# A minibinder for an anti-sigma factor antagonist

A single phenylalanine sits amid the leucines, isoleucines and serines of a mostly helical site on the target, an anti-sigma factor antagonist from a gammaproteobacterium. No binding was measured here: structures and outcomes alike are predictions.

Target sequence: MTVWRTRNEPDRHRARRSNARHATPAVLGLTCRQEAPMEIATERDGGTLLLTVSGRIDGLNAHEFQDSATGAIEDADGHVILDFENVSYISSAGLRAVLLIAKTVRERHAQFAVCSLTKLVDEVFRISGFDNIVPIHETRAAAVAAAQR

Starting binder: MSEEFSEELEEFFEKNRAKILEKLLKKFNKSEVLRKYYSPEERESYIVEASDHVFFVYYLSGVNEEEAIKFLEKILKQ

Predicted starting complex, target first:
């Protein structure tokens, strides 16, 4: 039932205090620690599903990200676009989730793309080689235009 | 899409895993953007996981073996 959080050990203050040094303090003003939850908004136009992702995709929410994106896909969707304009960070688990989403889209015989990568996410995609596997567009408009061809 | 995975592709990837990791880590370490956001340990861990994900994605996405090998060779030549 209760792991270390309910262990009533004397002098275990160090467990909480040492973990606090890893977390970025909110008192510094602009806080990364209190970022908005990861969210996915859906829009659909004809055979194109647009998923606008916001926030940080990390090991804690990558599975939820994958499940939400794949759960939004319908049989009529011939193209699925992930819009990353508001994604500030992606972990390796997040990258895996993107690729598994792409696999799901392919299994449904649909086309998959991402767009609007921030500088950080774009660099991670390039260095990891994912730009050779996942179609990437500079803008949402470019991605939508490619889907309508 | 094929779920088959030839022993040749698996053998190629496993024989080259350490070298692929070395190449990707060197590229990661050269990026000014990524050095600002990832500690040395985070970069190494990231690249180890990413190299496994690249191989996994080629397998899961159904990219044919020739394209998968060509992609891995491209990494090795960088």
């Amino acid at each position: 039932m209760t792991v270390w959080r309910t262990r009533n050990e004397p002098d275990r203050h160090r467990a909480r205090r040492s973990n606090a040094r890893h977390a970025t303090p909110a008192v510094l003003g602009l806080t990364c620690r209190q970022e908005a939850p990861m969210e996915i908004a859906t829009e659909r136009d004809g055979g194109t599903l647009l998923l606008t992702v916001s926030g940080r995709i990390d090991g804690l929410n990558a599975h939820e990200f994958q499940d939400s994106a794949t759960g939004a896909i319908e049989d009529a969707d011939g193209h699925v676009i992930l819009d990353f304009e508001n994604v500030s960070y992606i972990s390796s688990a997040g990258l895996r989730a993107v690729l598994l989403i792409a696999k799901t889209v392919r299994e449904r015989h649909a086309q998959f793309a991402v767009c609007s990568l921030t500088k950080l996410v774009d660099e991670v995609f390039r260095i990891s080689g994912f730009d050779n596997i996942v179609p990437i567009h500079e803008t949402r408009a470019a991605a939508v235009a490619a889907a309508q061809r | 899409m094929s779920e088959e995975f030839s022993e040749e592709l698996e053998e190629f990837f496993e024989k080259n895993r350490a070298k692929i990791l070395e190449k990707l880590l060197k590229k990661f370490n050269k990026s000014e953007v990524l050095r600002k956001y990832y500690s040395p340990e985070e970069r190494e861990s990231y690249i180890v996981e990413a190299s496994d994900h690249v191989f996994f994605v080629y397998y899961l996405s159904g990219v044919n073996e020739e394209e998968a090998i060509k992609f891995l060779e491209k990494i090795l030549k960088q």

Below, residues numbered up to 78 belong to the binder and those from 89 upward to the target. Initially, the binder's second helix lay against Lys119, Leu120, Glu123, Val124 and Ile127, while its third ran from Ser92 past Arg96 and Leu99 to Arg106. Each variant was built from, and compared with, the best design so far.

## Serine in place of Phe28, arginine in place of Ala50, leucine in place of Phe71

Computed binding went down, and no reliable pose emerged. Phe28 had grazed Ile127, Ala50 had grazed Ser128, and Phe71 had rested against Gly129 and Asn132. Removing aromatic bulk or crowding in a charge could each have contributed.

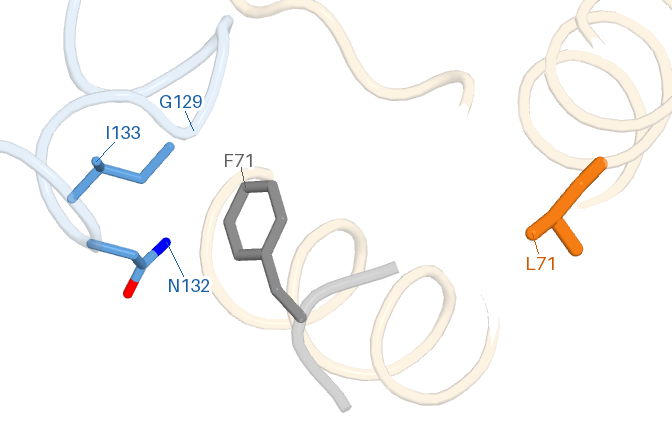
Leucine in place of Phe71, overlaid on the earlier pose near Gly129, Asn132 and Ile133, with the old side chain gray, the new orange and target residues blue. Here and below, any dashes link polar atoms that lie close in one sampled model; the text follows the consensus of the predictions, so the two can differ.

## Leucine in place of Tyr37, asparagine in place of Glu49, tyrosine in place of Val57

This variant was disfavored by the calculation, and its placement was uncertain. Tyr37 had covered Leu120, Glu49 had hydrogen-bonded to Ser92, and Val57 had met Leu99 and Ile133. With all three altered, the cause remained open.

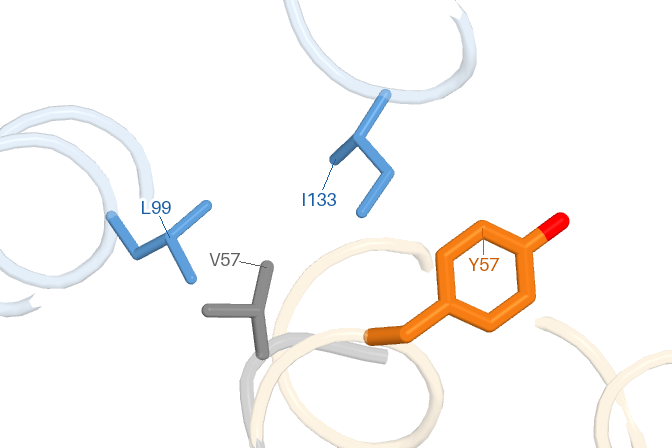
Tyrosine in place of Val57, with Leu99 and Ile133.

## Threonine in place of Val33, isoleucine in place of Leu34, alanine in place of Val57

These substitutions brought a predicted gain and were kept. Thr33 stayed against Lys119 and Leu120, Ile34 retained Glu123 but lost Val124 and Ile127, and Ala57 retained only Leu99. Val54 newly reached Ser128, but the contacts did not readily explain the improvement.

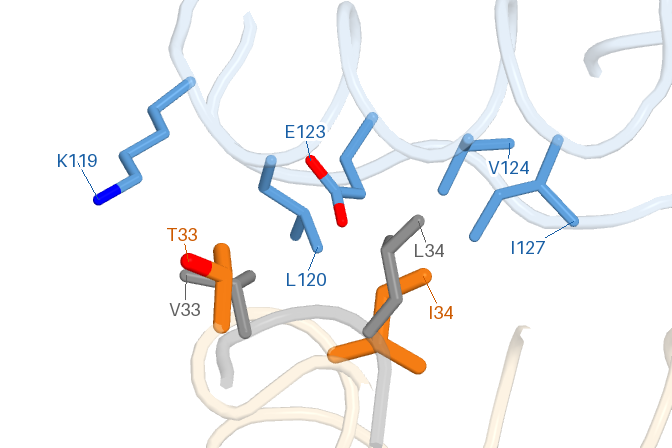
Isoleucine in place of Leu34 and threonine in place of Val33, with Lys119, Leu120, Glu123, Val124 and Ile127.

## Isoleucine in place of Thr33, leucine in place of Ile34, valine in place of Ala57

Computed binding hardly moved, so the best design so far stood. Ile33 kept threonine's partners, Leu34 regained Ile127, and Val57 had no lasting contact. These positions apparently tolerated several small or branched side chains.

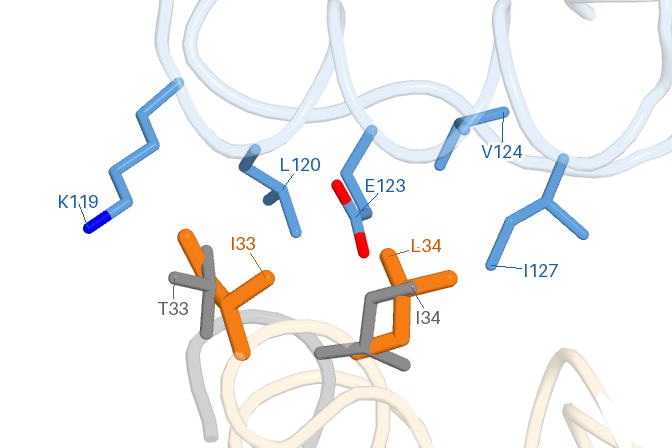
Leucine in place of Ile34 and isoleucine in place of Thr33, with Lys119, Leu120, Glu123 and Ile127.

## Alanine in place of Glu3, isoleucine in place of Ala50, proline in place of Leu60

A large predicted loss followed, with no dependable pose. Glu3 had been outside the interface, Ala50 near Ser128, and Leu60 against Lys103. Proline lacks the backbone hydrogen that helices rely on, making it a plausible but unproven cause.

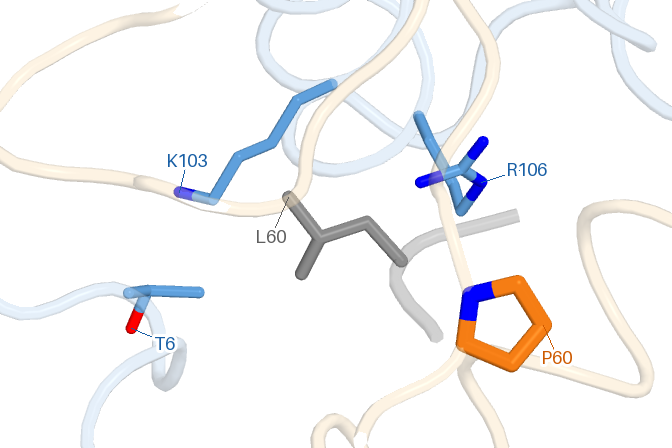
Proline in place of Leu60, overlaid on the earlier pose near Lys103 and Arg106.

## Aspartate in place of Glu3, tryptophan in place of Phe13, phenylalanine in place of Leu60

Predicted binding stayed about level, and nothing was kept. Positions 3 and 13 remained off the interface. The binder shifted, and Phe60 only brushed Ile133, suggesting that leucine's contact with Lys103 was dispensable.

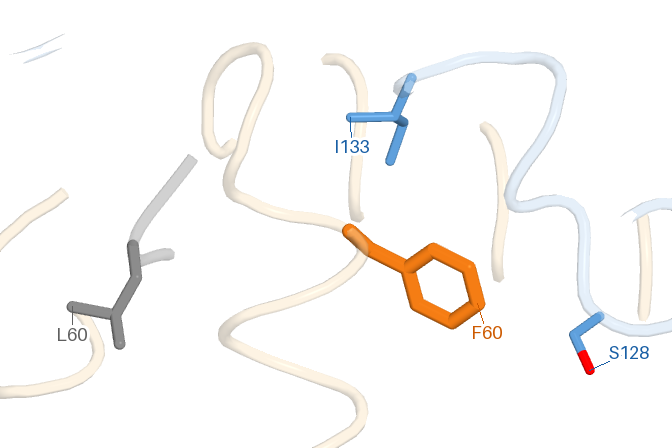
Phenylalanine in place of Leu60 near Ser128 and Ile133, with the old binder overlaid on the new pose.

## Leucine in place of Ala50

This substitution was predicted to strengthen binding and was carried forward. Alanine had scarcely reached Ser128, whereas leucine settled against it as the pose shifted. The longer, helix-friendly side chain probably filled space that a methyl group had left empty.

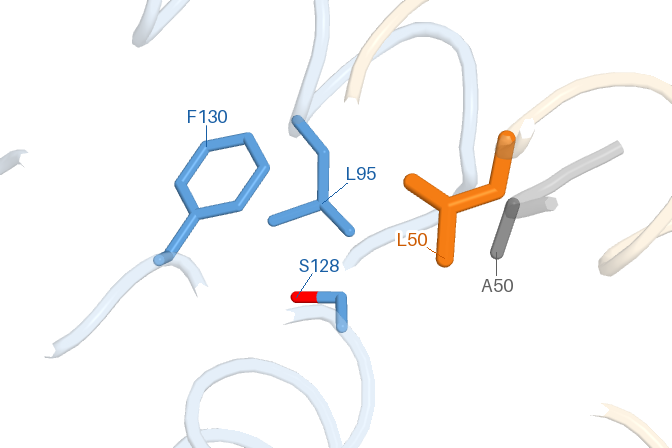
Leucine in place of Ala50, with Leu95, Ser128 and Phe130.

## Isoleucine in place of Leu21, tyrosine in place of Val48, arginine in place of Ser61

The calculation showed no clear preference, and the variant was set aside. Positions 21 and 48 had no stable target contact before or after. Arg61 lay against Lys103, trading serine's faint contacts with Arg106 and Ile133 for no evident benefit.

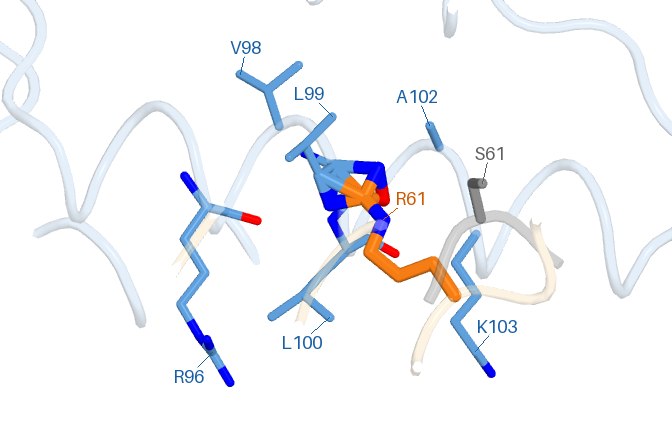
Arginine in place of Ser61 near Leu99, Ala102 and Lys103, with the old binder overlaid on the new pose.

## Alanine in place of Leu21, tyrosine in place of Phe28, valine in place of Glu42

Together these were predicted to weaken binding. The pose moved, although Tyr28 still met Ile127 and positions 21 and 42 stayed clear of the target. The contacts offered no explanation.

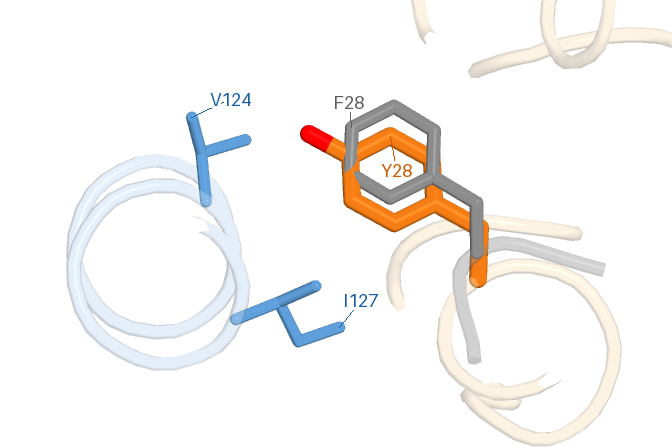
Tyrosine in place of Phe28, with Val124 and Ile127.

## Aspartate in place of Phe28

Computed binding fell sharply, and the binder could not be placed with confidence. Phenylalanine had covered Ile127. A short, charged side chain likely both removed that nonpolar cover and resisted being buried away from water.

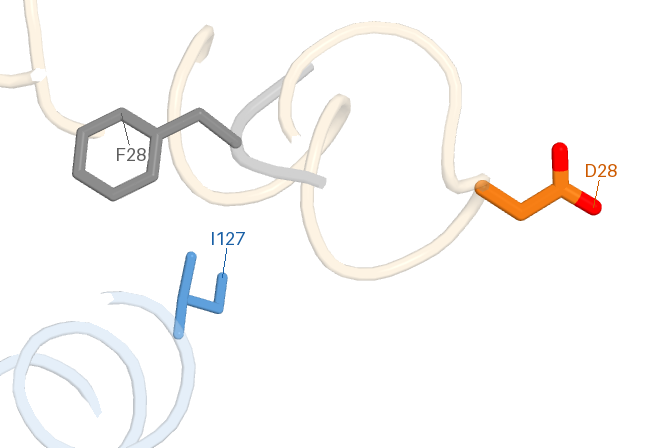
Aspartate in place of Phe28, overlaid on the earlier pose beside Ile127.

## Valine in place of Ser51, leucine in place of His53, phenylalanine in place of Val63

The calculation favored this variant, which became the best design so far. His53 had touched Ser92 and Arg96; Leu53 nestled among Leu95, Arg96, Leu99 and Phe130, a largely nonpolar patch suited to leucine. Phe63 also reached Ile133 and Leu24 met Ile127, while Val51 made no lasting contact. No substitution could take sole credit.

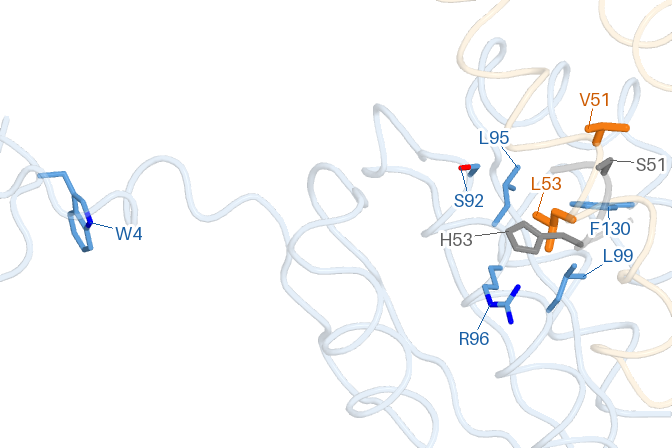
Leucine in place of His53 and valine in place of Ser51, with Ser92, Leu95, Arg96, Leu99 and Phe130.

## Leucine in place of Lys27, phenylalanine in place of Leu50, methionine in place of Leu60

The predicted loss was large. Leu27 kept lysine's contact with Ile127, and Met60 touched Lys103 instead of Leu100. Phe50 retained Ser128 but exchanged Phe130 for Leu95 and Val124, while Tyr46 lost Val124. The ring may have crowded its neighbors; new contacts did not guarantee a better fit.

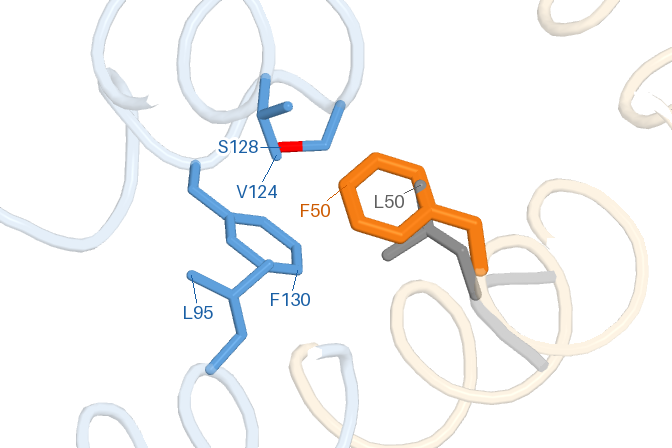
Phenylalanine in place of Leu50, with Leu95, Val124, Ser128 and Phe130.

## Glutamate in place of Lys27, arginine in place of Ile34, serine in place of Leu50

This combination was strongly disfavored by the calculation and yielded no trustworthy pose. Lys27 had met Ile127, Ile34 had met Glu123, and Leu50 had met Ser128 and Phe130. Replacing so much hydrocarbon with polar groups probably undermined the packing.

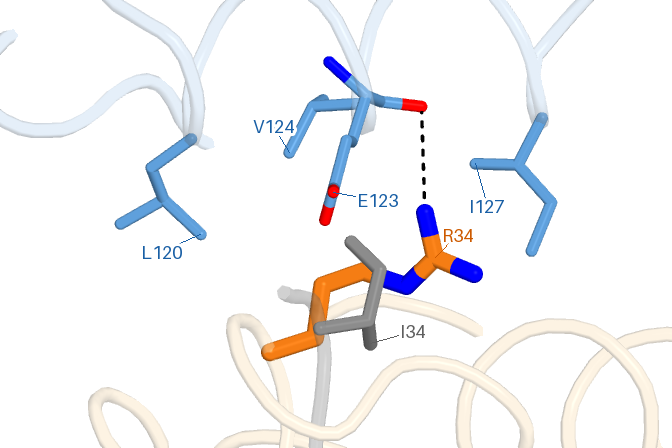
Arginine in place of Ile34, with Leu120, Glu123, Val124 and Ile127.

## Glycine in place of Lys27, leucine in place of Tyr59

Computed binding went up, and both substitutions were retained. Gly27 only skimmed Ile127, and Leu59 lost tyrosine's faint contact with Lys103. Elsewhere Phe28 gained Val124 and Leu53 gained Ser92, though Phe63 left Ile133. Any benefit seemed indirect, perhaps from neighbors seating more closely.

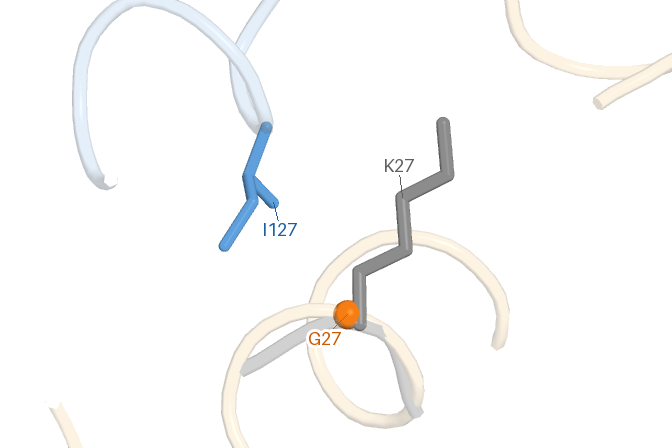
Glycine in place of Lys27 beside Ile127, with the old binder overlaid on the new pose.

## Aspartate in place of Glu22, phenylalanine in place of Ala57, methionine in place of Gly62

The result was a predicted loss. Position 22 stayed off the interface. Met62 leaned on Lys103, which glycine had only grazed, and its backbone bonded to Arg106. However, Phe57 lost alanine's contact with Phe130, the pose shifted, and Leu53 left Ser92 and Leu95. A ring at 57 may have been too bulky.

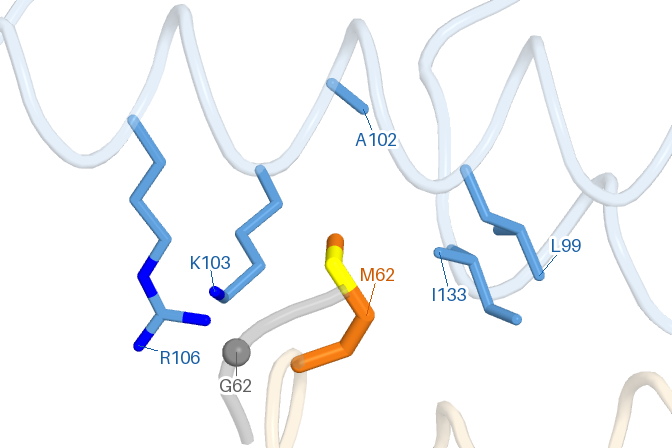
Methionine in place of Gly62, with Leu99, Ala102, Lys103, Arg106 and Ile133.

## Aspartate in place of Glu49, phenylalanine in place of Tyr58

This pair was predicted to weaken binding. Asp49 preserved the hydrogen bond to Ser92. Phe58, lacking tyrosine's hydroxyl, lost both the bond to Asn132's backbone and the contact with Ile133, making it the likelier cause. Leu53 also left Ser92, and Val54 left Ser128.

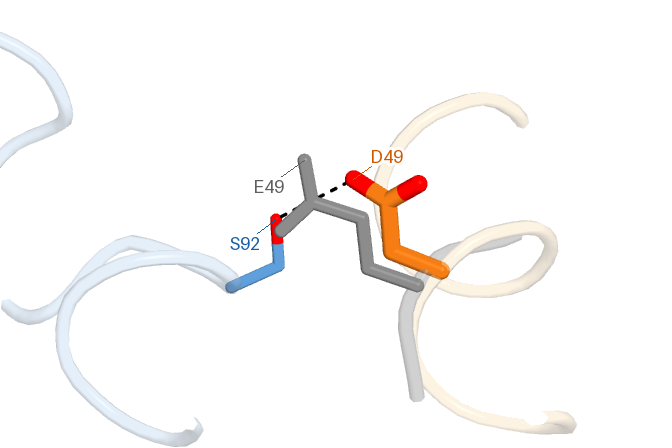
Aspartate in place of Glu49 beside Ser92, with the old binder overlaid on the new pose.

## Histidine in place of Ser61

Computed binding went down. Histidine bonded to Leu99's backbone and touched Ala102, Lys103 and Ile133, but the bond from the binder's backbone to Arg106 disappeared, as did Tyr58's bond to Asn132. The new contacts apparently did not repay those losses.

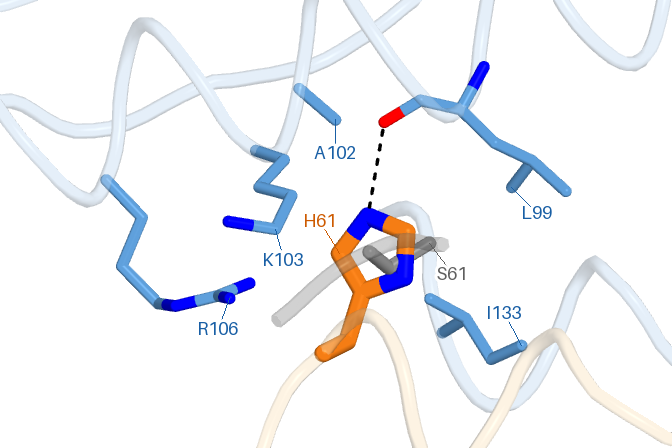
Histidine in place of Ser61, with Leu99, Ala102, Lys103, Arg106 and Ile133.

## The resulting design

The best design overall was the variant that introduced Gly27 and Leu59, which also carried Thr33, Ile34, Leu50, Val51, Leu53, Ala57 and Phe63. Its predicted binding far exceeded that of the start, and its interface was modelled with confidence.

Final binder: MSEEFSEELEEFFEKNRAKILEKLLKGFNKSETIRKYYSPEERESYIVELVDLVFFAYLLSGFNEEEAIKFLEKILKQ

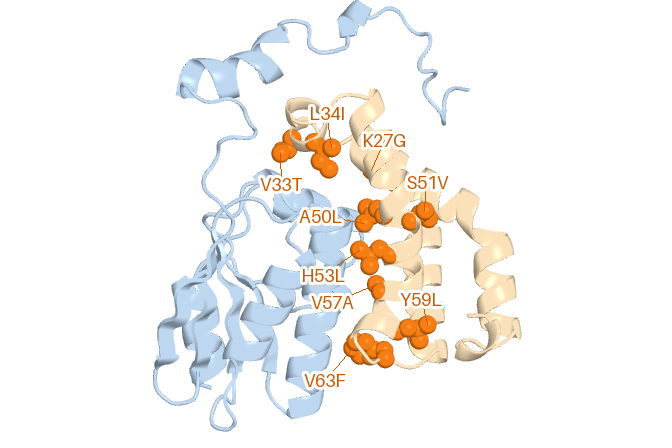
The final complex, with the target pale blue, the binder pale orange and side chains differing from the start as orange spheres.

## What this target wants from a binder

The predictions favored a nonpolar center: phenylalanine at binder position 28 over Val124 and Ile127, leucine at 50 against Ser128, and Leu53, Val54 and a small residue at 57 around Phe130. Single substitutions supported positions 28 and 50; the rest was inferred from combinations and contacts.

Around that center, the favored design kept Tyr37 and Tyr38 against Leu120, with hydrogen bonds from Ser31 to Glu123, Tyr46 to Ile90's backbone, Glu49 to Ser92, Tyr58 and Lys74 to Asn132, and Ser61's backbone to Arg106.

The calculations argued against aspartate at 28 and histidine at 61. Less certainly, they disfavored polar or aromatic residues at 50, rings at 57, removing the hydroxyl at 58, and proline within the third helix.